# Reshaping a nanobody against an ABM domain-containing protein

The target is an ABM domain-containing protein, or possibly one domain of it. The binding site spans a helical surface and a neighbouring strand, where hydrophobic side chains lie among charged ones.

Target sequence: MDVSVYTLGIWLVKPGHEDDFVKAWKDMADRTHKDYPGGRGLLMRDRDVPNRFISTGPWASLEQVEQWRASAAFTEGLASVRDIIEHFEPHTLDEAATIG

Starting nanobody: EVQLQASGGGLVQAGGSLRLSCAASRSTSKIWYSGWYRQAPGKQRELVASIFNETFKLYPDSVKGRFAISRDNAENTVYLQMNSLKPEDTAVYYCNTINVGTGNFWGQGTQVTVSS

Here is the predicted structure of the unmutated complex.
């Protein structure tokens, strides 16, 4: 699969809810992967700010990102974490450079 | 080339209110996401309000109940109503949108100063 665009999310989770958040994020990501199996998503936990997480995923096109953002996988996934997060900051990114 | 224009900042006494607005410099596609951020000198930028699609809103606990994000989709304008302002709210406020088909847009900041 040729990757054209990336999504990135910065999540601030309410202290004490981190394990619940990881489970909910994985459920959302698994639903997303069924519809868009072409790439691997990643959820990373900040080593210095233990309730901050960064998610990222590769996409074949901006159109797929937009379809996903309107989908039940995304909208229900975001709703499922509403009460355990402080905020979610979304980004849509182009590749600027690569190595390897 | 689309640029967001944030306005409505200024000097206000503690306990007062301000309404910030953010509009595109030209016609744009539908907004999927809008966020308001602030940055005080020597501090990291922080998200203080966000709205996804039209109705899903998030606020950090520090401003919940005092700040309200809204938007007018016909005018592609995003608002931040700030009530019960505190000196700690003093910062430059920035707006951001993610629009269908185009991507991210950011505005120039507007200064909010809350005097005690």
């Amino acid at each position: 699969m040729d990757v054209s665009v990336y999504t990135l999310g910065i999540w601030l989770v309410k202290p004490g809810h981190e394990d619940d958040f990881v489970k909910a994020w994985k459920d959302m990501a698994d639903r997303t992967h069924k519809d868009y199996p072409g790439g691997r998503g990643l959820l990373m936990r900040d080593r210095d700010v233990p309730n901050r997480f960064i998610s990222t995923g590769p996409w074949a096109s901006l159109e797929q990102v937009e379809q996903w953002r309107a989908s039940a996988a995304f909208t229900e996934g975001l709703a499922s974490v509403r009460d355990i997060i402080e905020h979610f900051e979304p980004h849509t990114l182009d590749e600027a450079a690569t190595i390897g | 080339e689309v640029q967001l224009q944030a306005s409505g900042g200024g000097l206000v006494q503690a306990g007062g209110s301000l309404r910030l607005s953010c509009a595109a410099s030209r016609s744009t596609s539908k907004i999927w996401y809008s966020g308001w951020y602030r940055q005080a000198p020597g501090k990291q930028r922080e998200l203080v309000a966000s709205i996804f699609n039209e109705t899903f809103k998030l606020y950090p606990d520090s401003v919940k109940g005092r700040f309200a994000i809204s938007r007018d989709n016909a005018e592609n304008t995003v608002y931040l109503q700030m009530n019960s302002l505190k000196p700690e709210d003093t910062a430059v406020y920035y707006c951001n949108t993610i629009n269908v088909g185009t991507g991210n847009f950011w505005g120039q900041g507007t200064q909010v100063t809350v005097s005690s």

Nothing here has been assayed: both the structures and the effects on binding are model predictions. Residues are numbered sequentially along each chain, not by an antibody scheme. Each variant is built from and compared with the incumbent, the best design so far.

## Phe56→Ile, Lys57→Thr and Val100→Phe

Problem: In the binder's CDR2, Phe56 rests on target Leu78, Ala79 and Arg82, while Lys57 grazes Arg82. In CDR3, Val100 skims target Glu66. What do these substitutions do together?

Solution: Predicted affinity increases, and the variant becomes the incumbent. Ile56 covers target Thr75, Leu78 and Ala79, Thr57 makes a backbone hydrogen bond with Arg82, and Phe100 lies against Arg69 and Ala70. Binder Asn53 also gains hydrogen bonds, though Ile98 and Gly101 lose contacts. A closer fit to the helices may explain the gain, but no single substitution can claim it.

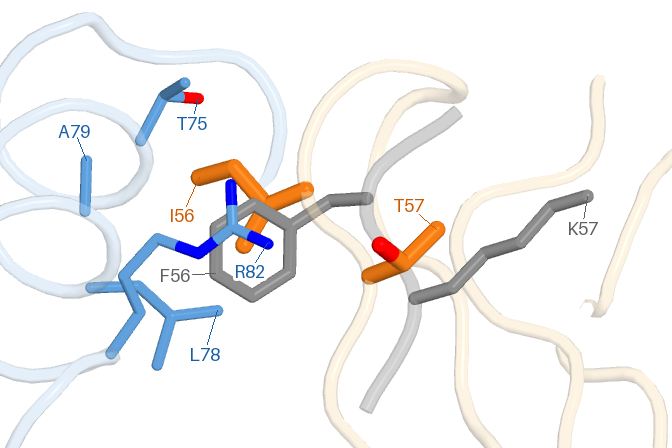
Phe56→Ile and Lys57→Thr, with old side chains gray, new ones orange, and target Thr75, Leu78, Ala79 and Arg82 blue. Each close-up shows one of several predicted models, with close polar atoms joined by dashes; the text counts only contacts that most of the models share.

## Tyr33→Phe

Problem: Binder Tyr33, in CDR1, sits against Pro90 on the target's strand. Does its hydroxyl matter?

Solution: Without it the modelled interaction gets stronger, so Phe33 is carried forward. The ring still meets Pro90. Contacts alone do not explain the gain, though a nonpolar ring may cost less to bury.

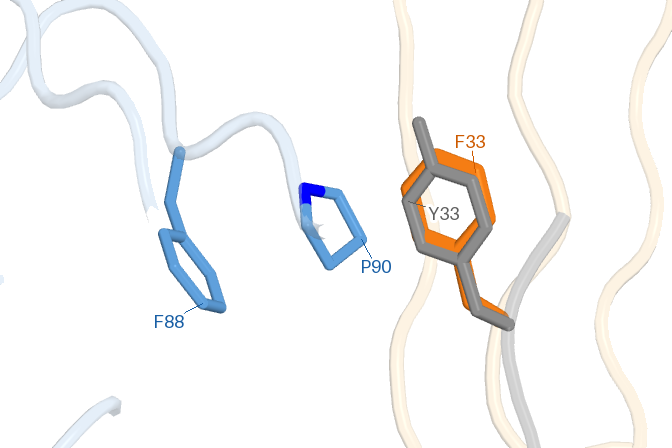
Tyr33→Phe beside target Phe88 and Pro90.

## Lys30→Gly, Asn53→Ser and Thr102→Ser

Problem: Binder Lys30 has no lasting target contact, Asn53 hydrogen-bonds to target Thr75 and the Arg69 backbone, and Thr102 touches target Leu62. What if all three shrink?

Solution: Predicted affinity holds about level, and the incumbent stays. Gly30 makes no steady contact, Ser102 keeps Leu62, and Ser53 only brushes Arg69. A new backbone hydrogen bond from binder Phe100 to Arg69 may offset the lost bonds.

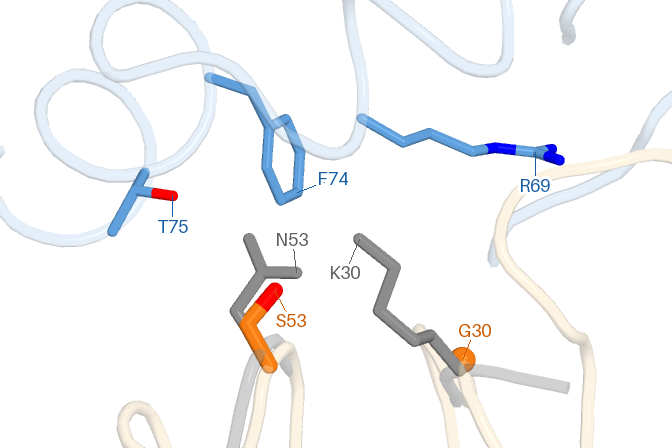
Asn53→Ser and Lys30→Gly, shown with target Arg69, Phe74 and Thr75.

## Trp32→Leu

Problem: Binder Trp32, in CDR1, nestles among target Arg69, Phe74, Phe88 and Pro90. How does leucine fare there?

Solution: The modelled interaction gets much weaker. Leu32 reaches all but Phe88, and the binder's framework loses its contacts with target Glu89, including Arg45's salt bridge. Leucine probably cannot fill the space of the broad indole ring.

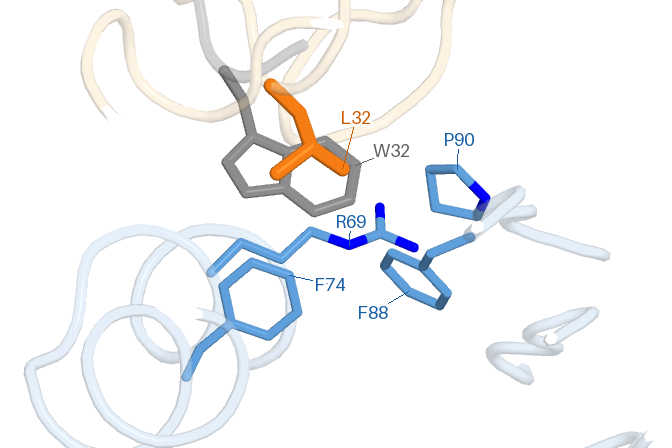
Trp32→Leu among target Arg69, Phe74, Phe88 and Pro90.

## Trp32→Leu, Phe33→Leu and Thr55→Glu

Problem: Binder Trp32 and Phe33 share target Pro90, while Thr55 lightly touches target Thr75 and Arg82. What follows from two leucines and an acid?

Solution: Predicted affinity decreases sharply. Both leucines reach Pro90, but the Phe88 and Glu89 contacts again disappear, and Glu55 finds no steady partner. Trp32→Leu causes a large loss by itself, so the other substitutions cannot be judged.

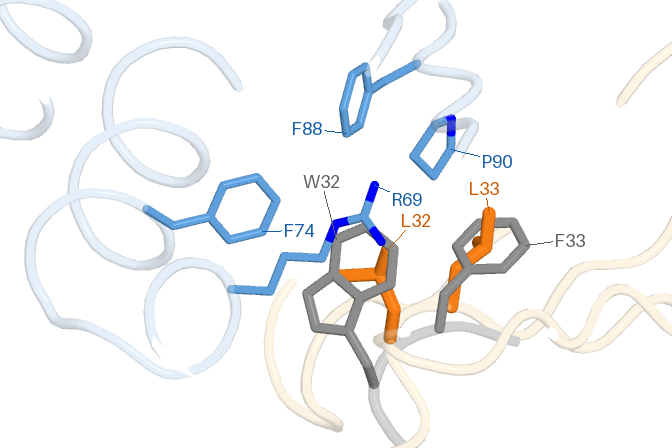
Trp32→Leu and Phe33→Leu near target Arg69, Phe74, Phe88 and Pro90.

## Thr102→Ser

Problem: Binder Thr102, in CDR3, leans on target Leu62. What is its methyl group worth?

Solution: The modelled interaction is essentially unchanged, and Thr102 stays. Serine keeps the contact, suggesting that the methyl adds little.

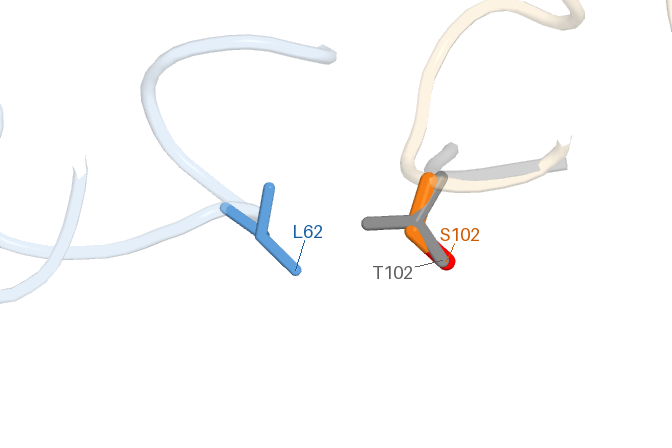
Thr102→Ser next to target Leu62.

## Leu58→Asn and Phe100→Trp

Problem: Binder Leu58 lies against target Arg82, Ile85 and His87, and Phe100 against Arg69 and Ala70. What happens when one turns polar and the other grows?

Solution: Predicted affinity decreases greatly, and the model cannot place the binder with confidence. An amide may suit the nonpolar Ile85 poorly, or tryptophan may crowd the helix, but the effects cannot be separated.

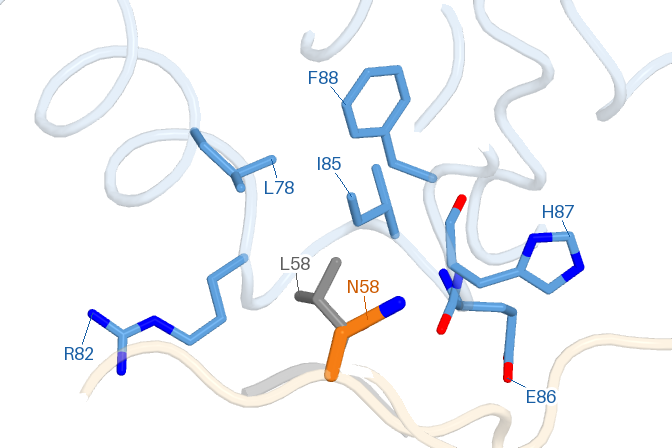
Leu58→Asn overlaid on the earlier design's pose, with target Arg82, Ile85 and His87.

## Leu58→Ile and Asn99→Arg

Problem: Binder Leu58 touches target Arg82, Ile85 and His87, while Asn99 barely reaches Arg69. What do isoleucine and arginine bring?

Solution: The modelled interaction gets stronger, and both substitutions enter the incumbent. Ile58 settles on target Leu78 and Ile85, and Arg99 grazes Glu66. Binder Asp61 gains contact with target Lys14, while the Arg45 salt bridge to target Glu89 disappears. More hydrophobic partners for position 58 could explain the gain, though Arg99 may contribute.

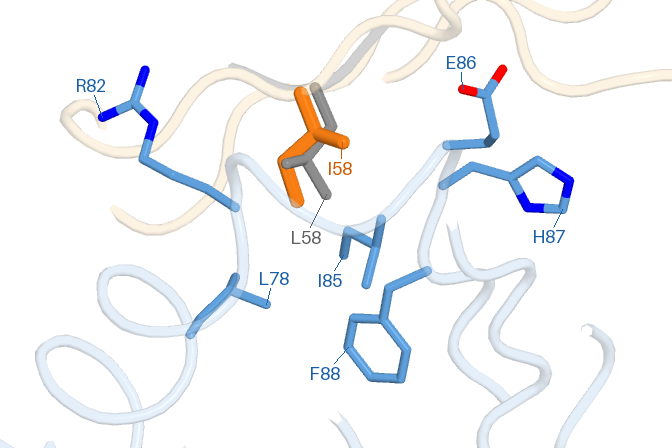
Leu58→Ile among target Leu78, Arg82, Ile85 and His87.

## Phe52→Ser and Ile56→Glu

Problem: Binder Phe52, in CDR2, contacts target Phe74, Leu78, Phe88 and Pro90. Ile56 now spans Thr75, Leu78, Ala79 and Arg82. How do polar replacements compare?

Solution: A steep decrease in predicted affinity follows, with no reliable pose. Serine would probably leave a cavity, while glutamate would put a charge on largely nonpolar surface. Either could be responsible.

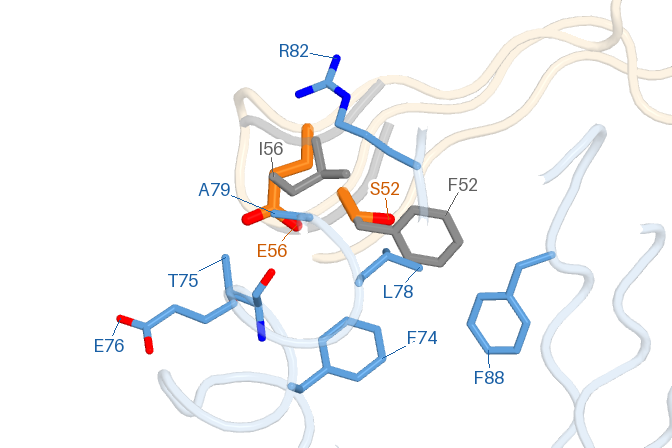
Phe52→Ser and Ile56→Glu superposed on the earlier design's pose, with target Phe74, Leu78, Ala79 and Phe88.

## Trp32→Phe and Phe33→Trp

Problem: Binder Trp32 now hydrogen-bonds to the target's Arg69 backbone and touches Arg69, Phe74 and Pro90. Phe33 also touches Pro90. What if the rings trade places?

Solution: The modelled interaction becomes far weaker. Both rings keep their packing partners, but Phe32 lacks the hydrogen bond, and binder Thr57 loses its bonds to target Arg82. Ring size and the indole NH may both matter.

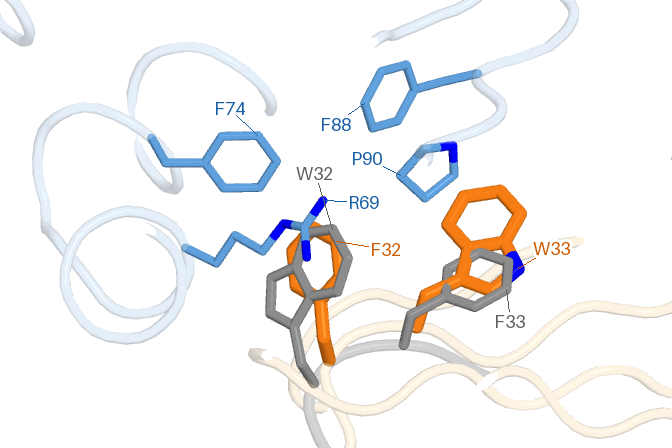
Trp32→Phe and Phe33→Trp facing target Arg69, Phe74 and Pro90.

## Ile58→Val

Problem: Binder Ile58 bridges target Leu78 and Ile85. What does removing one carbon do?

Solution: Predicted affinity hardly moves, and Ile58 remains. Valine retains only Ile85, so reaching Leu78 from here appears dispensable.

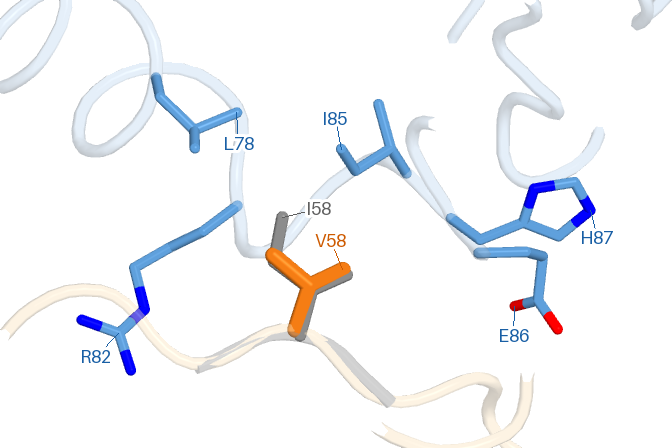
Ile58→Val beside target Leu78 and Ile85.

## Phe52→Leu

Problem: Binder Phe52 sits amid target Phe74, Leu78, Phe88 and Pro90. How does an aliphatic side chain compare?

Solution: With leucine, the modelled interaction gets weaker. Pro90 falls out of reach and binder Thr57 loses its bonds to target Arg82, although Arg45 regains its salt bridge. The flat ring probably fills this cluster more completely.

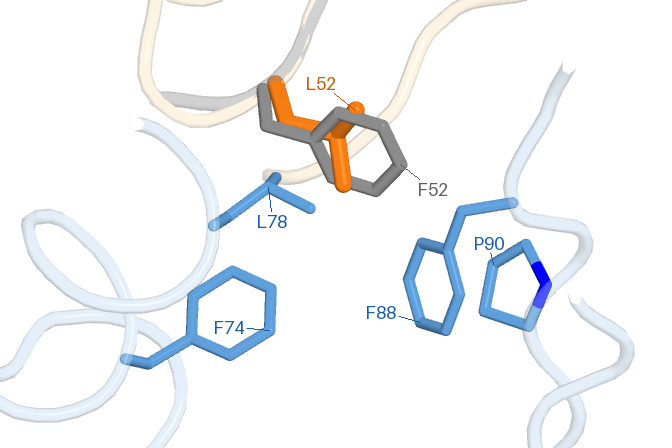
Phe52→Leu amid target Phe74, Leu78, Phe88 and Pro90.

## Phe52→Gln

Problem: What does glutamine do in place of binder Phe52, among the same nonpolar target residues?

Solution: Predicted affinity decreases markedly. Gln52 keeps only Leu78 and Phe88. Binder Phe33 and Tyr37 gain strand contacts, while Asp61 loses its packing on target Lys14 and Glu86. Since leucine costs less, hydrophobicity seems to matter as well as shape.

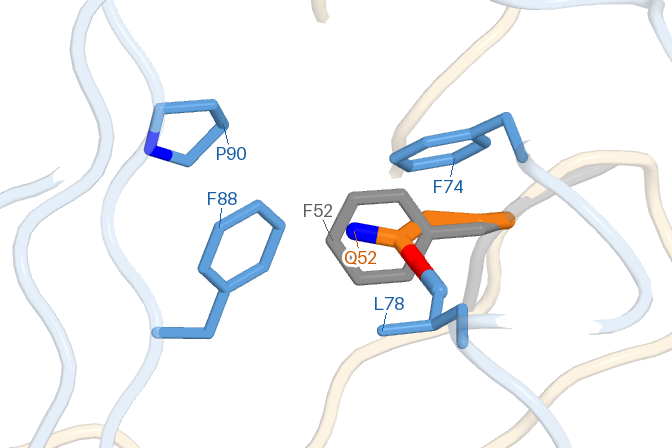
Phe52→Gln with target Phe74, Leu78, Phe88 and Pro90.

## Thr57→Trp and Ile58→Glu

Problem: Binder Thr57 hydrogen-bonds to target Arg82 through backbone and side chain, and Ile58 rests on Leu78 and Ile85. What do a large ring and an acid do here?

Solution: The modelled interaction gets much weaker, and the pose becomes uncertain. Tryptophan removes the bonding hydroxyl, and glutamate would face nonpolar neighbours, so both are plausible causes.

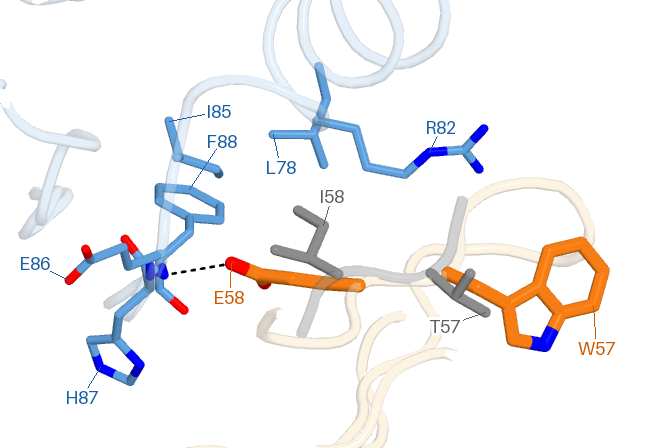
Ile58→Glu and Thr57→Trp near target Leu78, Arg82 and Ile85.

## Ile56→Arg

Problem: Binder Ile56 lies along target Thr75, Leu78, Ala79 and Arg82. What is the effect of a long, positive side chain?

Solution: This substitution alone greatly decreases predicted affinity and leaves no trustworthy pose. Arginine probably suits the nonpolar helix face poorly and may repel Arg82.

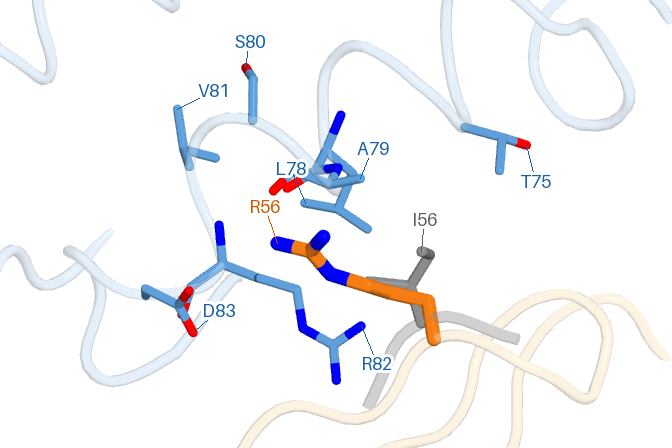
Ile56→Arg laid over the earlier design's pose, with target Thr75, Leu78, Ala79 and Arg82.

## Trp32→Phe, Phe33→Trp and Ile58→Leu

Problem: Binder Trp32 and Phe33 flank target Pro90, and Ile58 touches Leu78 and Ile85. How does the ring exchange behave with leucine restored at 58?

Solution: Again the modelled interaction is far weaker. Leu58 returns to target Arg82, Ile85 and His87, and Trp33 hydrogen-bonds to the Phe88 backbone, but binder Asn53 loses its hydrogen bonds. The exchange probably accounts for most of the loss, since it is costly without Leu58 too.

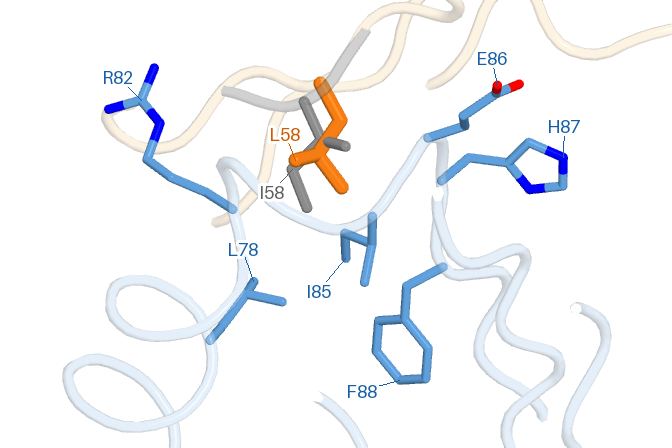
Ile58→Leu beside target Arg82, Ile85 and His87.

## Ile58→Phe and Ile98→Glu

Problem: Binder Ile58 contacts target Leu78 and Ile85, while Ile98, in CDR3, skims Pro90. What results from a ring at one and a charge at the other?

Solution: Predicted affinity decreases substantially, even though Phe58 adds target Arg82 to its partners and Glu98 forms a salt bridge with Arg69. Binder Ile56 and Thr57 both lose hold of Arg82. The ring may displace them, or the acid may be costly to bury.

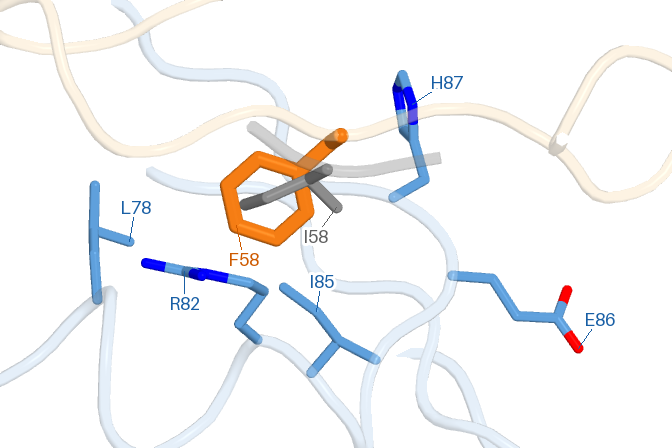
Ile58→Phe against target Leu78, Arg82 and Ile85.

## Phe33→Trp and Asn53→Ser

Problem: Binder Phe33 meets target Pro90, and Asn53 hydrogen-bonds to Thr75 and the Arg69 backbone. What if the first grows and the second shrinks?

Solution: The modelled interaction gets considerably weaker. Trp33 stays on Pro90, while Ser53 has no stable contact. Ser53 was tolerated in an earlier combination, whereas every variant with Trp33 fares badly, so excess bulk at 33 is the likelier, though unproven, cause.

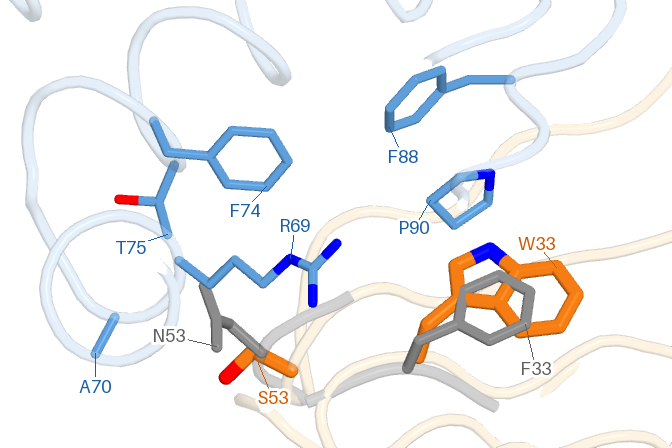
Asn53→Ser and Phe33→Trp with target Arg69, Thr75 and Pro90.

## Ile56→Tyr and Thr57→Asp

Problem: Binder Ile56 covers the target helix from Thr75 to Arg82, and Thr57 hydrogen-bonds to Arg82. How do tyrosine and aspartate compare?

Solution: Predicted affinity decreases. Tyr56 keeps the same partners and Asp57 forms a salt bridge with Arg82, but binder Asn53 loses its bond to target Thr75. The salt bridge may not repay the cost of shedding water, or the ring may shift the loop.

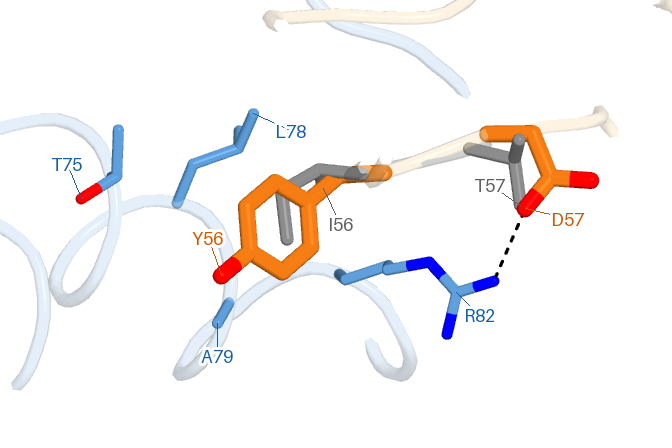
Ile56→Tyr and Thr57→Asp along target Thr75, Leu78, Ala79 and Arg82.

## The best design

The last incumbent carries Tyr33→Phe, Phe56→Ile, Lys57→Thr, Leu58→Ile, Asn99→Arg and Val100→Phe. Its interface is modelled with confidence, and its predicted affinity is far higher than that of the starting nanobody.

Final sequence: EVQLQASGGGLVQAGGSLRLSCAASRSTSKIWFSGWYRQAPGKQRELVASIFNETITIYPDSVKGRFAISRDNAENTVYLQMNSLKPEDTAVYYCNTIRFGTGNFWGQGTQVTVSS

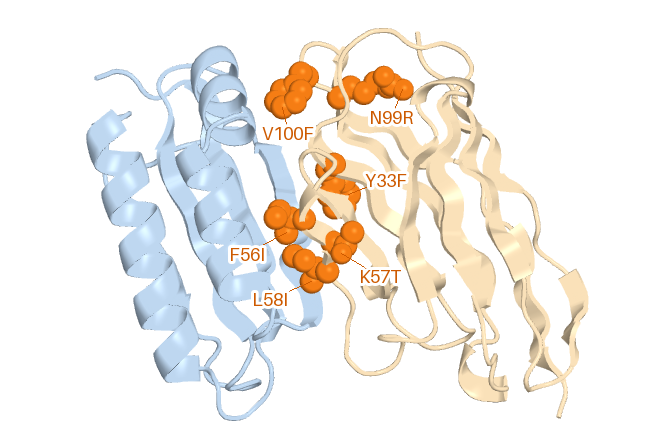
The whole final complex, with the target pale blue, the binder pale orange, and side chains that differ from the start as orange spheres.

## What this target wants from a binder

The predictions favor well-fitted aromatic rings over target Phe74, Leu78, Phe88 and Pro90: tryptophan at binder position 32 and phenylalanine at 33 and 52. Beside them, they favor compact hydrophobic side chains, with isoleucine at 56 on the helix and isoleucine or valine at 58 on target Ile85.

Around this core, the best design uses Thr57 to hydrogen-bond with target Arg82, Asn53 to bond with Thr75 and the Arg69 backbone, and Phe100 to cover Arg69 and Ala70. None of these is tested alone. Position 102 accepts serine or threonine.

The predictions argue against smaller side chains at 32 or 52, polar ones at 52, arginine at 56 and, less certainly, tryptophan at 33 or polar residues at 58. An added salt bridge is no guarantee of higher predicted affinity, and on this surface nonpolar fit appears to count for more.